# Tuning an antibody against a DUF5655 protein

The target is a DUF5655 domain-containing protein from a Flavobacteriales bacterium.

Target sequence: MALVDDWPDVRWEFASGSFMAKVPTTFLRVRPRSRDVQVTFMLDRVVDEFPVTEHIQQSARRVAHAVHVDDPAQVDGQLLNWLREAHALCRR

Starting antibody Fv: VH: EVQLVESGGGLVQPGGSLRLSCAASGFSLSYGIYHWVRQAPGKGLEWVARINTSTGTIRYADSVKGRFTISADTSKNTAYLQMNSLRAEDTAVYYCARHPSILSFLFPILTYWGQGTLVTVSS VL: DIQMTQSPSSLSASVGDRVTITCRASQDINYGGINFLAWYQQKPGKAPKLLIYWASRLQSGVPSRFSGSGSGTDFTLTISSLQPEDFATYYCQQSYSYPWTFGQGTKVEIK

A model of the two together, with the target as the first chain:
């Protein structure tokens, strides 16, 4: 399985139709859907700009953000920056 | 626009060495996963090696282990394939391919390809 | 290693024909509901081009006459109405485990 060659110290779990990446807390959740892929990531701030479609306060310092991906090329640029920020945040 | 440009192919004798380069441009981040895929004349595609530049992890096909070394220089947006102890069966067009590193588990998909560079190993 | 077997090795068809190419993996390549199976088109002298990923998801920019189906070990690429520009060799490829492996290819010739 190619999963083990991802980012260092990341543990992947699959449950309830979602892949969750943990370091040790979840920073990224990926849910395949019929027409797209929902990518949810954790930040300690609110991002309310395209392509974020929604955000949900999870705790005082954790906000879940969702982006919908329908093309692998969309995983470049700003999304990667947010995922890197989420990884660093949740690694603590 | 994103581009991958391979270089370094040529004619070499058995036992010789070559170093292939794959120069990437147009990607918003310097980190990614580079693959080398080769195709012998008139034959199908064969995966050779890959490097995840964000984690440093590397994989090789058994046919090239110990002879080929994949590497990358993220400051130059370039991946390399050092090929040593070359054999006639290494004759092929070598393609570079790249995809993002963070969602690679979900999209292990050769989305971007270069034009290829020909390596001919002949006496 | 996972072996990928394509059928047929070649075919000839007329413009407008429905074309079906099959691919069989030597073991199940599904994880978490995802089939790690891609289809590529390669024209002479050119690099392969991604058509379909996850067995059935059409890559952006690929004409809708291309479709993929199947699950587990048995997969199919369908071209619903063959066009002159579809003359090419088609490859399936698994990315479930290293080494990544390709089918031997199917050459489609236009009559």
């Amino acid at each position: 399985m190619a999963l083990v060659d991802d980012w260092p110290d990341v543990r992947w779990e699959f449950a309830s139709g979602s892949f969750m990446a943990k370091v040790p807390t979840t920073f990224l959740r990926v849910r395949p859907r019929s027409r797209d892929v929902q990518v949810t990531f954790m930040l300690d701030r609110v991002v309310d700009e395209f392509p974020v479609t929604e955000h949900i306060q999870q705790s005082a310092r954790r906000v879940a953000h969702a982006v919908h991906v329908d093309d692998p090329a969309q995983v470049d640029g700003q999304l990667l920056n947010w995922l890197r920020e989420a990884h660093a945040l949740c690694r603590r | 626009e994103v581009q991958l440009v391979e270089s370094g192919g040529g004619l070499v004798q058995p036992g010789g060495s070559l170093r292939l380069s794959c120069a990437a441009s147009g990607f918003s981040l310097s980190y990614g996963i580079y693959h080398w895929v080769r195709q012998a004349p008139g034959k199908g595609l064969e995966w050779v090696a890959r490097i995840n530049t964000s984690t440093g992890t590397i994989r090789y096909a058994d046919s090239v282990k110990g002879r080929f070394t994949i590497s990358a220089d993220t400051s130059k947006n370039t991946a390399y394939l050092q090929m040593n102890s070359l054999r006639a069966e290494d004759t092929a067009v070598y393609y570079c391919a790249r995809h993002p590193s963070i969602l690679s588990f979900l999209f292990p998909i050769l989305t971007y390809w270069g034009q290829g560079t020909l390596v001919t190993v002949s006496s | 290693d996972i072996q990928m077997t394509q059928s047929p090795s070649s075919l000839s068809a007329s413009v407008g024909d429905r074309v079906t190419i099959t691919c069989r993996a030597s073991q199940d390549i599904n994880y978490g509901g995802i089939n790690f199976l891609a289809w590529y088109q390669q024209k002479p002298g050119k690099a392969p081009k991604l058509l379909i990923y996850w067995a059935s998801r059409l890559q952006s920019g690929v004409p809708s006459r291309f479709s993929g189906s199947g699950s587990g070990t048995d997969f199919t690429l369908t071209i619903s109405s063959l066009q002159p520009e579809d003359f090419a060799t088609y490859y399936c490829q698994q990315s479930y485990s290293y080494p990544w492996t390709f089918g031997q290819g199917t050459k489609v010739e236009i009559k």

The target's site spans an acidic N-terminal loop (M1 to P8), strands bearing W12, F14, F19, V30 and V37, loop residues R33 to D36 and D71, and helical positions including P72, A73, L80, L83 and R84.

All structures and outcomes here come from computation, not experiment. Binder residues are marked VH or VL and numbered sequentially along each chain; unmarked residues are the target's. Each round starts from the parent, the best design so far.

## Round 1: VH T111I

Q: How does VH T111I alter recognition of the target?

A: Predicted recognition improves. In CDR-H3, threonine only grazes P72, whereas isoleucine packs against P72 and A73, a nonpolar patch that probably prefers hydrocarbon to a hydroxyl. VH I109 also reaches P72, and VL Q59 gains a hydrogen bond to D71. The change is kept.

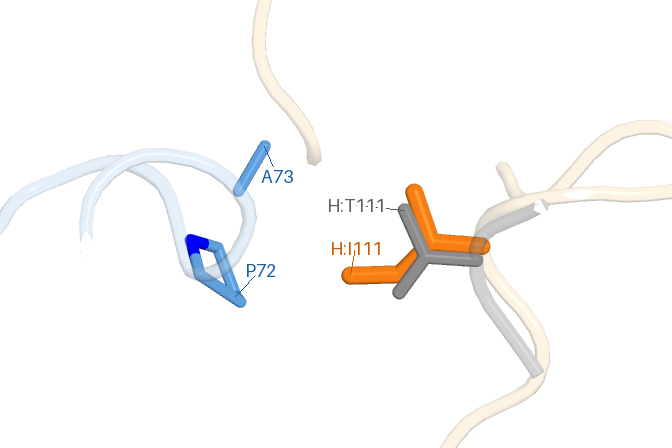
VH T111I beside P72 and A73, with the old side chain gray, the new one orange and target residues blue. The close-ups each come from a single predicted structure, whose polar contacts are dashed; the discussion ignores those that don't recur across predictions.

## Round 2: VH I102Q/F107I

Q: Does VH I102Q/F107I leave binding unchanged?

A: No, predicted binding falls sharply, and no reliable complex emerges. In the parent, VH I102 nestles against W7, L80 and L83, while VH F107 covers P72 and V75. A polar amide in that greasy cluster, the lost ring, or both could be responsible. The parent stays.

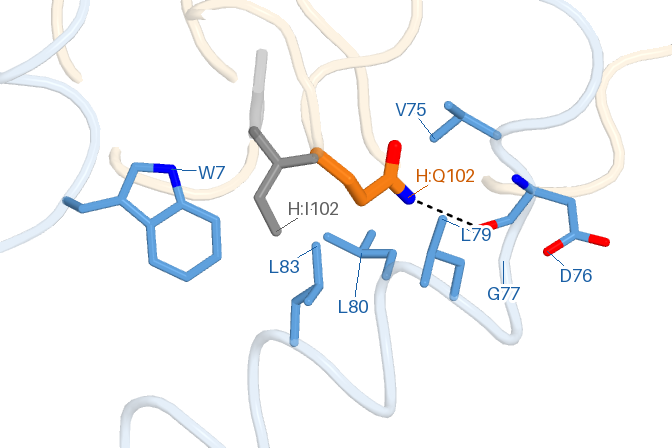
VH I102Q with W7, L80 and L83.

## Round 3: VH S28R

Q: Is VH S28R an upgrade over the parent?

A: No, it is predicted to be a sideways move. The CDR-H1 serine hydrogen-bonds to D76; arginine merely brushes D76 and G77, forming no salt bridge. New contacts elsewhere with D5 and D6 may compensate. The change is dropped.

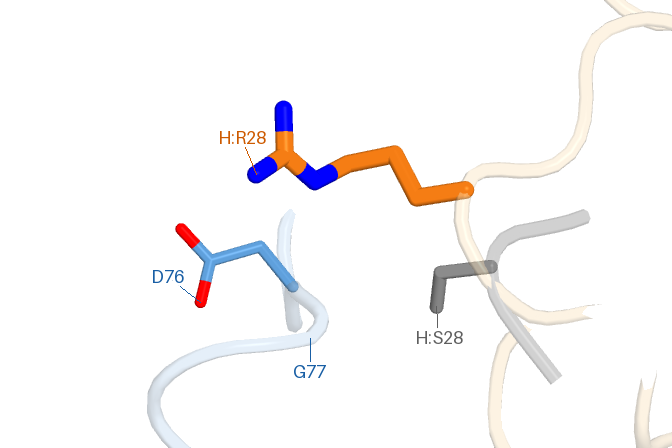
VH S28R beside D76 and G77.

## Round 4: VH L29I and VL Y96W

Q: Which way does binding move with VH L29I and VL Y96W?

A: Predicted binding stays about flat. VH residue 29 lets go of L80, but VH Y31 takes up that contact. In CDR-L3, tryptophan rests on M1 as tyrosine does, though the backbone hydrogen bond with A2 disappears. Neither change is kept.

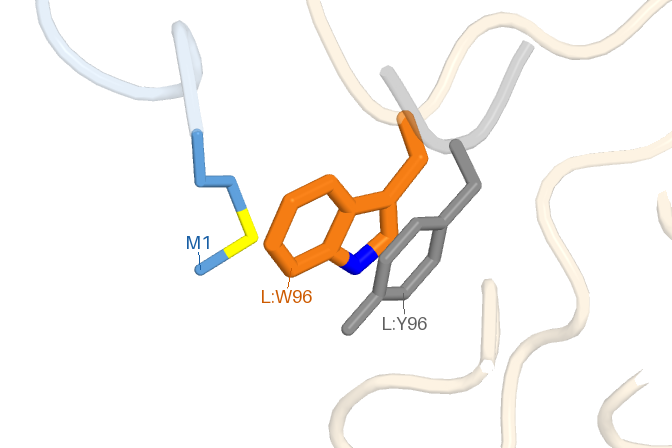
VL Y96W beside M1.

## Round 5: VH S101D/I102V/F105D and VL Y31L

Q: Predict how VH S101D/I102V/F105D with VL Y31L shifts affinity.

A: Downward; predicted affinity drops steeply. In the parent, VH S101 skims D6, VH I102 meets W7, L80 and L83, VH F105 lies against L3, W12 and F19, and VL Y31 covers M1 and F19. Trimming so much nonpolar surface while adding acids near an acidic loop may be too much together, but without a dependable structure no single change can be blamed. The parent stands.

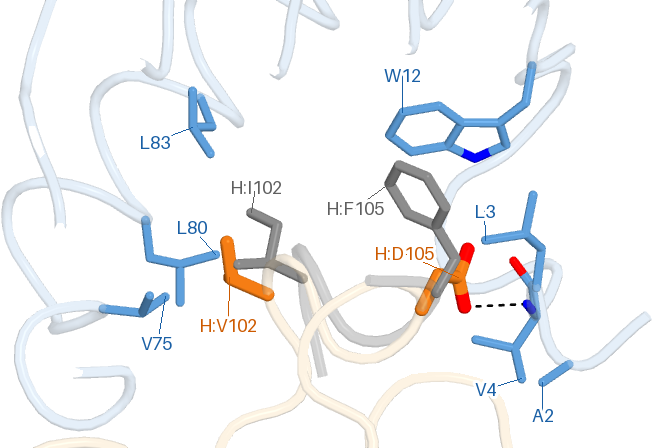
VH I102V/F105D with L3, W12, L80 and L83.

## Round 6: VH P100W/F105W/L106W and VL R57Y

Q: Assess whether VH P100W/F105W/L106W with VL R57Y damages binding.

A: It does; predicted binding suffers badly, and the antibody cannot be placed with confidence. The parent fits VH P100 against V75, VH F105 against L3, W12 and F19, and VH L106 against F19 and V30. The tryptophans may overcrowd this surface, and VL R57Y removes a side chain that hydrogen-bonds to the R33 backbone. All are discarded.

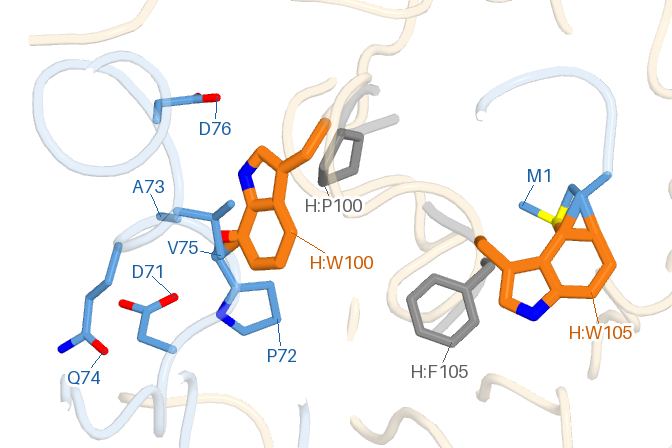
VH P100W/F105W with M1 and the stretch from D71 to D76.

## Round 7: VH S101R/S104T

Q: How does VH S101R/S104T alter recognition?

A: Predicted recognition is essentially unchanged. Threonine retains a hydroxyl and the hydrogen bond to D6. VH residue 101 goes from grazing D6 to lying on L80, but brings positive charge near R84, and VH L29 loses L80. Gains and costs plausibly cancel, and the parent stays.

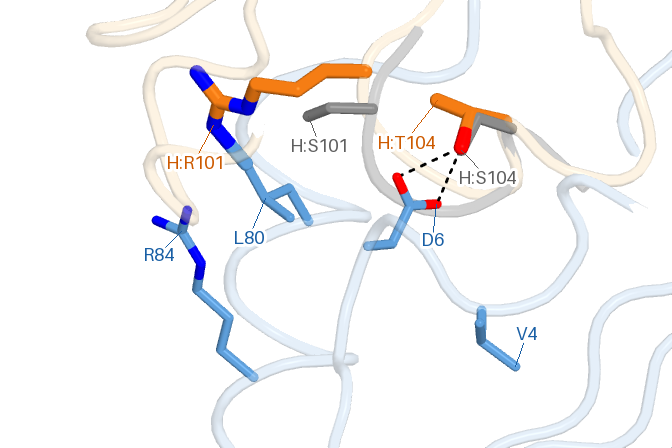
VH S101R/S104T with D6, L80 and R84.

## Round 8: VH S54D/T55M

Q: Does VH S54D/T55M leave binding unchanged?

A: No, predicted binding goes up. In CDR-H2, a serine with no steady partner becomes an aspartate salt-bridged to R84. Methionine, longer and greasier than threonine, trades contact with D6 for packing on W7. The VH S101 backbone also gains a hydrogen bond to W7. Either change could supply the benefit, and both carry forward.

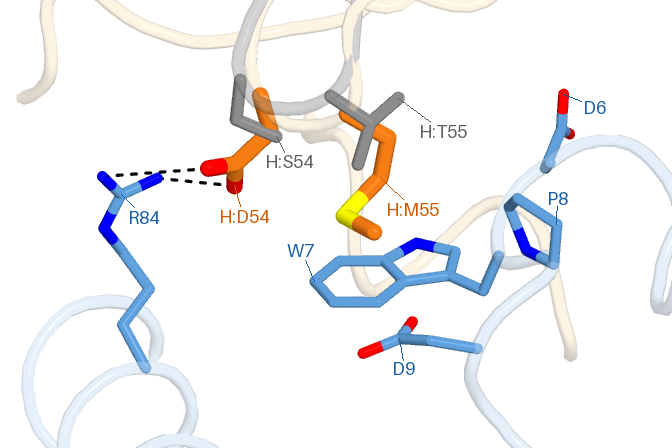
VH S54D/T55M near D6, W7 and R84, with the old binder laid onto the new pose.

## Round 9: VH L29T/Y31F

Q: Is VH L29T/Y31F an upgrade over the parent?

A: No, modelled binding moves sideways. Threonine keeps leucine's contact with G77 but not L80, while phenylalanine keeps tyrosine's contact with R84 and adds L80. Packing seems merely redistributed within CDR-H1, and hydrogen bonds elsewhere to W7 and D71 lapse. Neither change is kept.

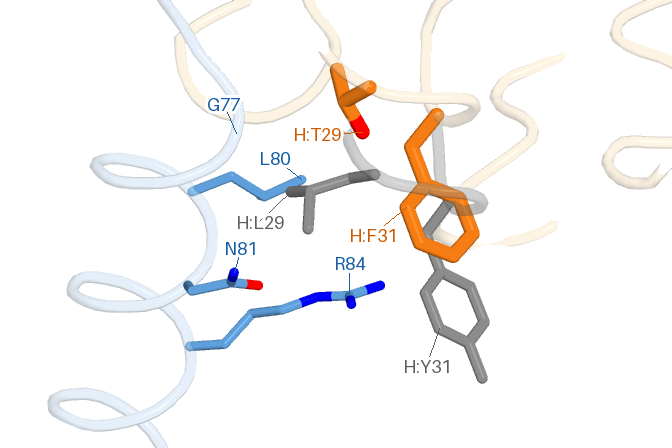
VH L29T/Y31F with G77, L80 and R84.

## Round 10: VH Y31D/T57V/S101N and VL Y96W

Q: Which way does binding move with VH Y31D/T57V/S101N and VL Y96W?

A: Upward, by prediction. Where tyrosine only leans on R84, VH D31 forms a salt bridge with it and touches L80. VH residue 57 shifts from P8 to D6, and VH N101 hydrogen-bonds to W7 through its side chain instead of its backbone. VL residue 96 loses its hold on M1 and A2. Charge pairing is an appealing explanation, though it is not isolated. All four changes enter the parent.

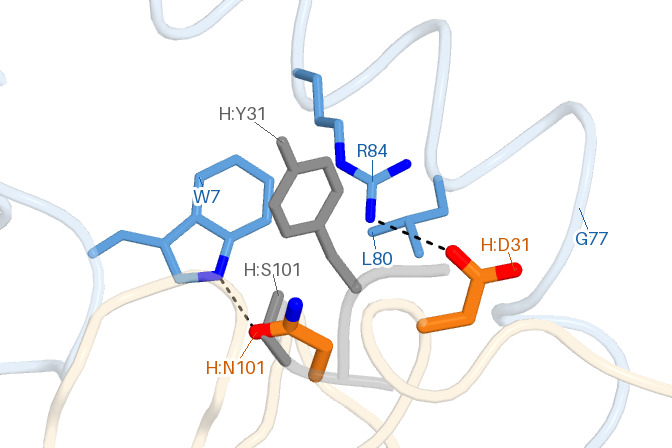
VH Y31D/S101N with W7, L80 and R84.

## Round 11: VH I33P/N52Q/R98S and VL Y31V

Q: Predict how VH I33P/N52Q/R98S with VL Y31V shifts affinity.

A: Downward; expected affinity plunges, leaving no trustworthy structure. Valine may be too small to replace the VL Y31 ring across L3, F14 and F19, and glutamine too long to copy the VH N52 hydrogen bond to D6. VH I33 and VH R98 have little or no target contact but could support loop shape. The parent stands.

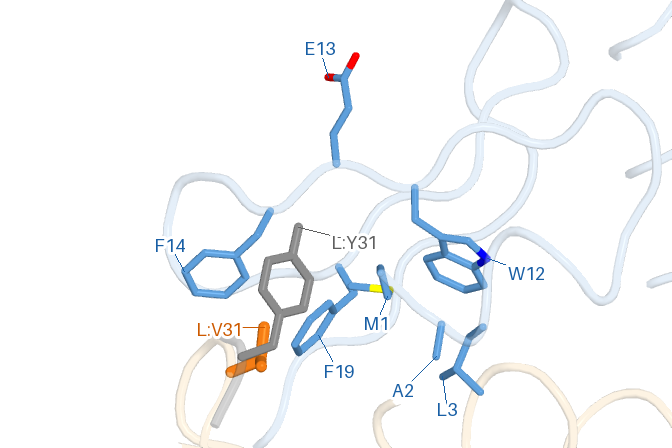
VL Y31V with L3, F14 and F19.

## Round 12: VH N52Y/D54W/M55I/F105L

Q: Assess whether VH N52Y/D54W/M55I/F105L damages binding.

A: It does; computed binding suffers. The new aromatics offer only packing in place of a hydrogen bond to D6 and a salt bridge to R84. Isoleucine keeps W7 but loses D6 and P8, while leucine exchanges F19 for D6 and W7. The lost polar pairings are a plausible cost, and the set is dropped.

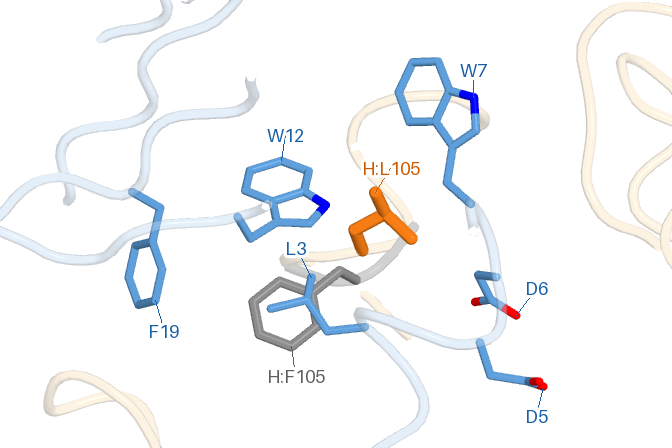
VH F105L with L3, D6, W7, W12 and F19.

## Round 13: VH H99N/F105D

Q: How does VH H99N/F105D alter recognition?

A: Predicted recognition improves. Aspartate gives up the ring's contact with F19 but stays against L3 and W12 and hydrogen-bonds to W12, perhaps outweighing repulsion from nearby D5. VH L106 and VL F36 close onto L3, and VH Y112 bonds to the A73 backbone. VH residue 99 has no steady contact either way, yet could act through loop shape. Both changes are kept, so round 5 did not rule out VH F105D in other company.

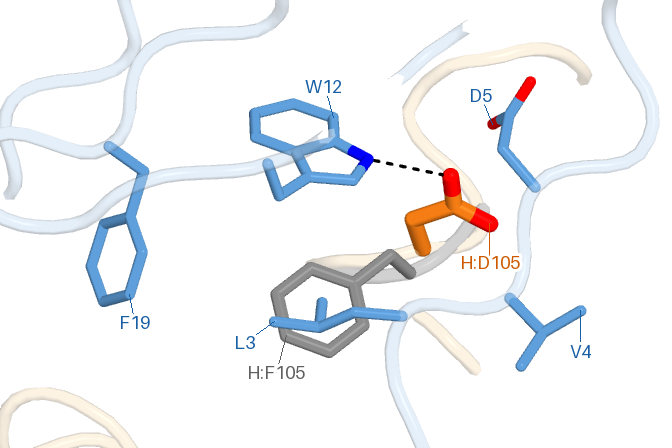
VH F105D with L3, D5, W12 and F19.

## Round 14: VH D31E/D54Y/D105K/F107R

Q: Does VH D31E/D54Y/D105K/F107R leave binding unchanged?

A: No, predicted binding drops heavily. Neither glutamate nor tyrosine preserves the salt bridges to R84, and the longer acid ends up near the like-charged D76. Lysine loses the hydrogen bond to W12, while arginine keeps P72 but abandons V37. These losses probably add up. The parent stays.

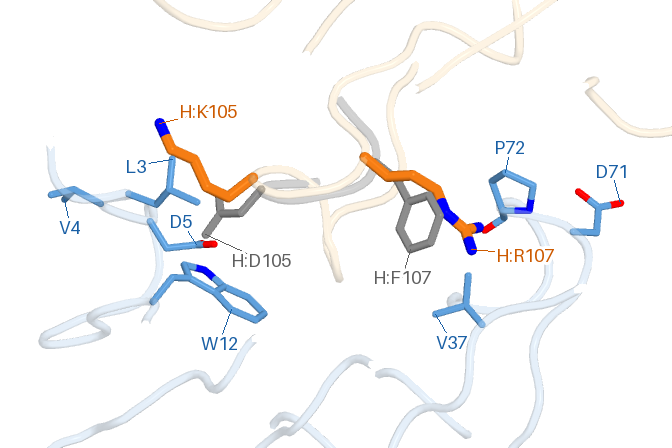
VH D105K/F107R with L3, W12, V37 and P72.

## Round 15: VH S30T/L106T

Q: Is VH S30T/L106T an upgrade over the parent?

A: No, it is a large predicted downgrade. VH L106 sits among L3, W12, F19 and V30, whereas the shorter, polar threonine hardly reaches W12 and V30. Vacating this hydrophobic cluster is a likely cause, although VH residue 30 also loses its backbone hydrogen bond to R84. Both changes are discarded.

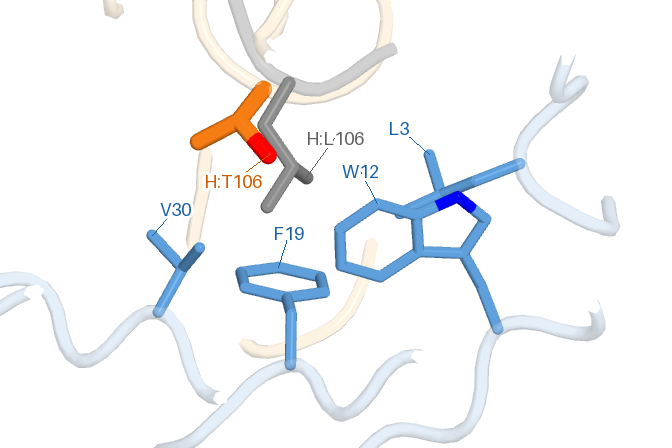
VH L106T with L3, W12, F19 and V30.

## Round 16: VH S30N/I111F/Y112A and VL G32E

Q: Which way does binding move with VH S30N/I111F/Y112A and VL G32E?

A: Predicted binding moves downward. VH N30 keeps the backbone bond to R84, and VH F111 still covers P72 and A73. Alanine, however, forfeits tyrosine's packing and hydrogen bond at A73, and VL E32 presses a charged side chain onto F14 and F19, which glycine only skims. Either could be costly. The parent stands.

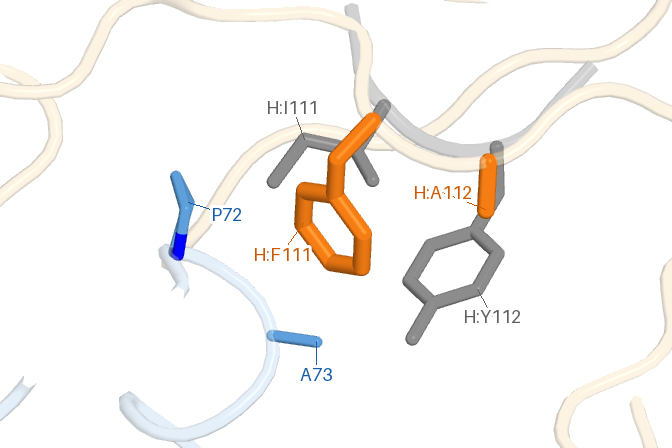
VH I111F/Y112A beside P72 and A73.

## Round 17: VH D54G and VL Q59A

Q: Predict how VH D54G with VL Q59A shifts affinity.

A: Downward; predicted affinity falls greatly. Glycine removes a salt bridge to R84, alanine removes a hydrogen bond to D71, and neither makes a steady replacement contact. These polar links appear important, though their shares cannot be separated. Neither change is kept.

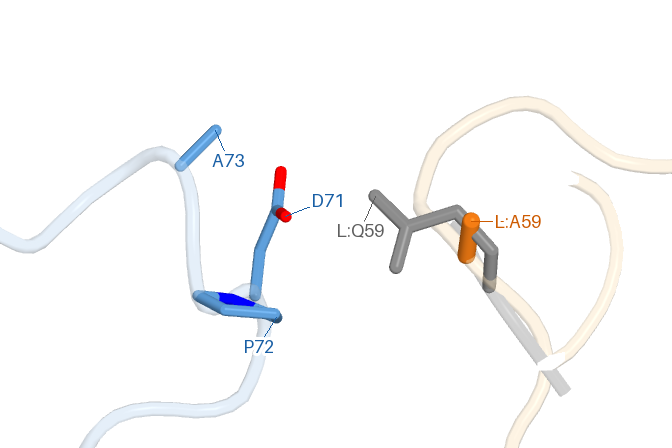
VL Q59A with D71, P72 and A73.

## What this target wants

The best design comes from round 13, with predicted binding far better than the start and a confidently modelled interface. It carries VH Y31D/S54D/T55M/T57V/H99N/S101N/F105D/T111I and VL Y96W.

Final sequence: VH: EVQLVESGGGLVQPGGSLRLSCAASGFSLSDGIYHWVRQAPGKGLEWVARINTDMGVIRYADSVKGRFTISADTSKNTAYLQMNSLRAEDTAVYYCARNPNILSDLFPILIYWGQGTLVTVSS VL: DIQMTQSPSSLSASVGDRVTITCRASQDINYGGINFLAWYQQKPGKAPKLLIYWASRLQSGVPSRFSGSGSGTDFTLTISSLQPEDFATYYCQQSWSYPWTFGQGTKVEIK

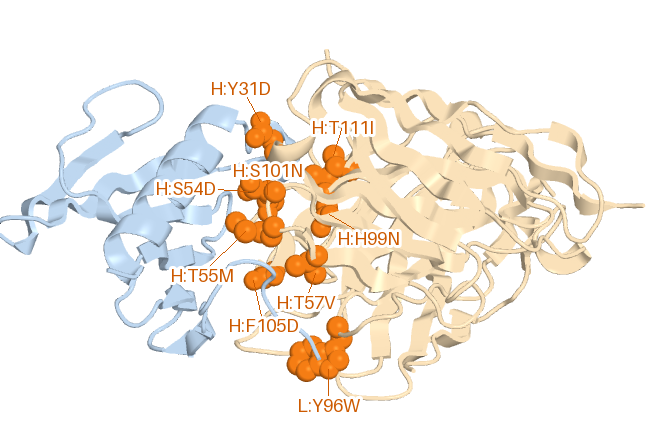
The whole final complex, with the target pale blue, the binder pale orange and side chains that differ from the start as orange spheres.

The predictions favor hydrophobic anchors in CDR-H3: VH I102 on L80 and L83, VH L106 among L3, W12, F19 and V30, VH F107 on V37 and P72, and VH I111 on P72 and A73. Only that last position has a gain traced to a single change. Aromatic VL Y31 over F14 and F19, and VH Y112 at A73, also seem worth keeping.

Around these anchors, they favor well-placed polar groups: aspartates at VH 31 and VH 54 for R84, and hydrogen bonds from VH N52 to D6, VH N101 to W7, VH D105 to W12 and VL Q59 to D71.

They disfavor combinations that shrink VH I102 or VH L106 or make them polar, crowd CDR-H3 with tryptophans, remove the VL Y31 ring, or strip R84 of its acidic partners.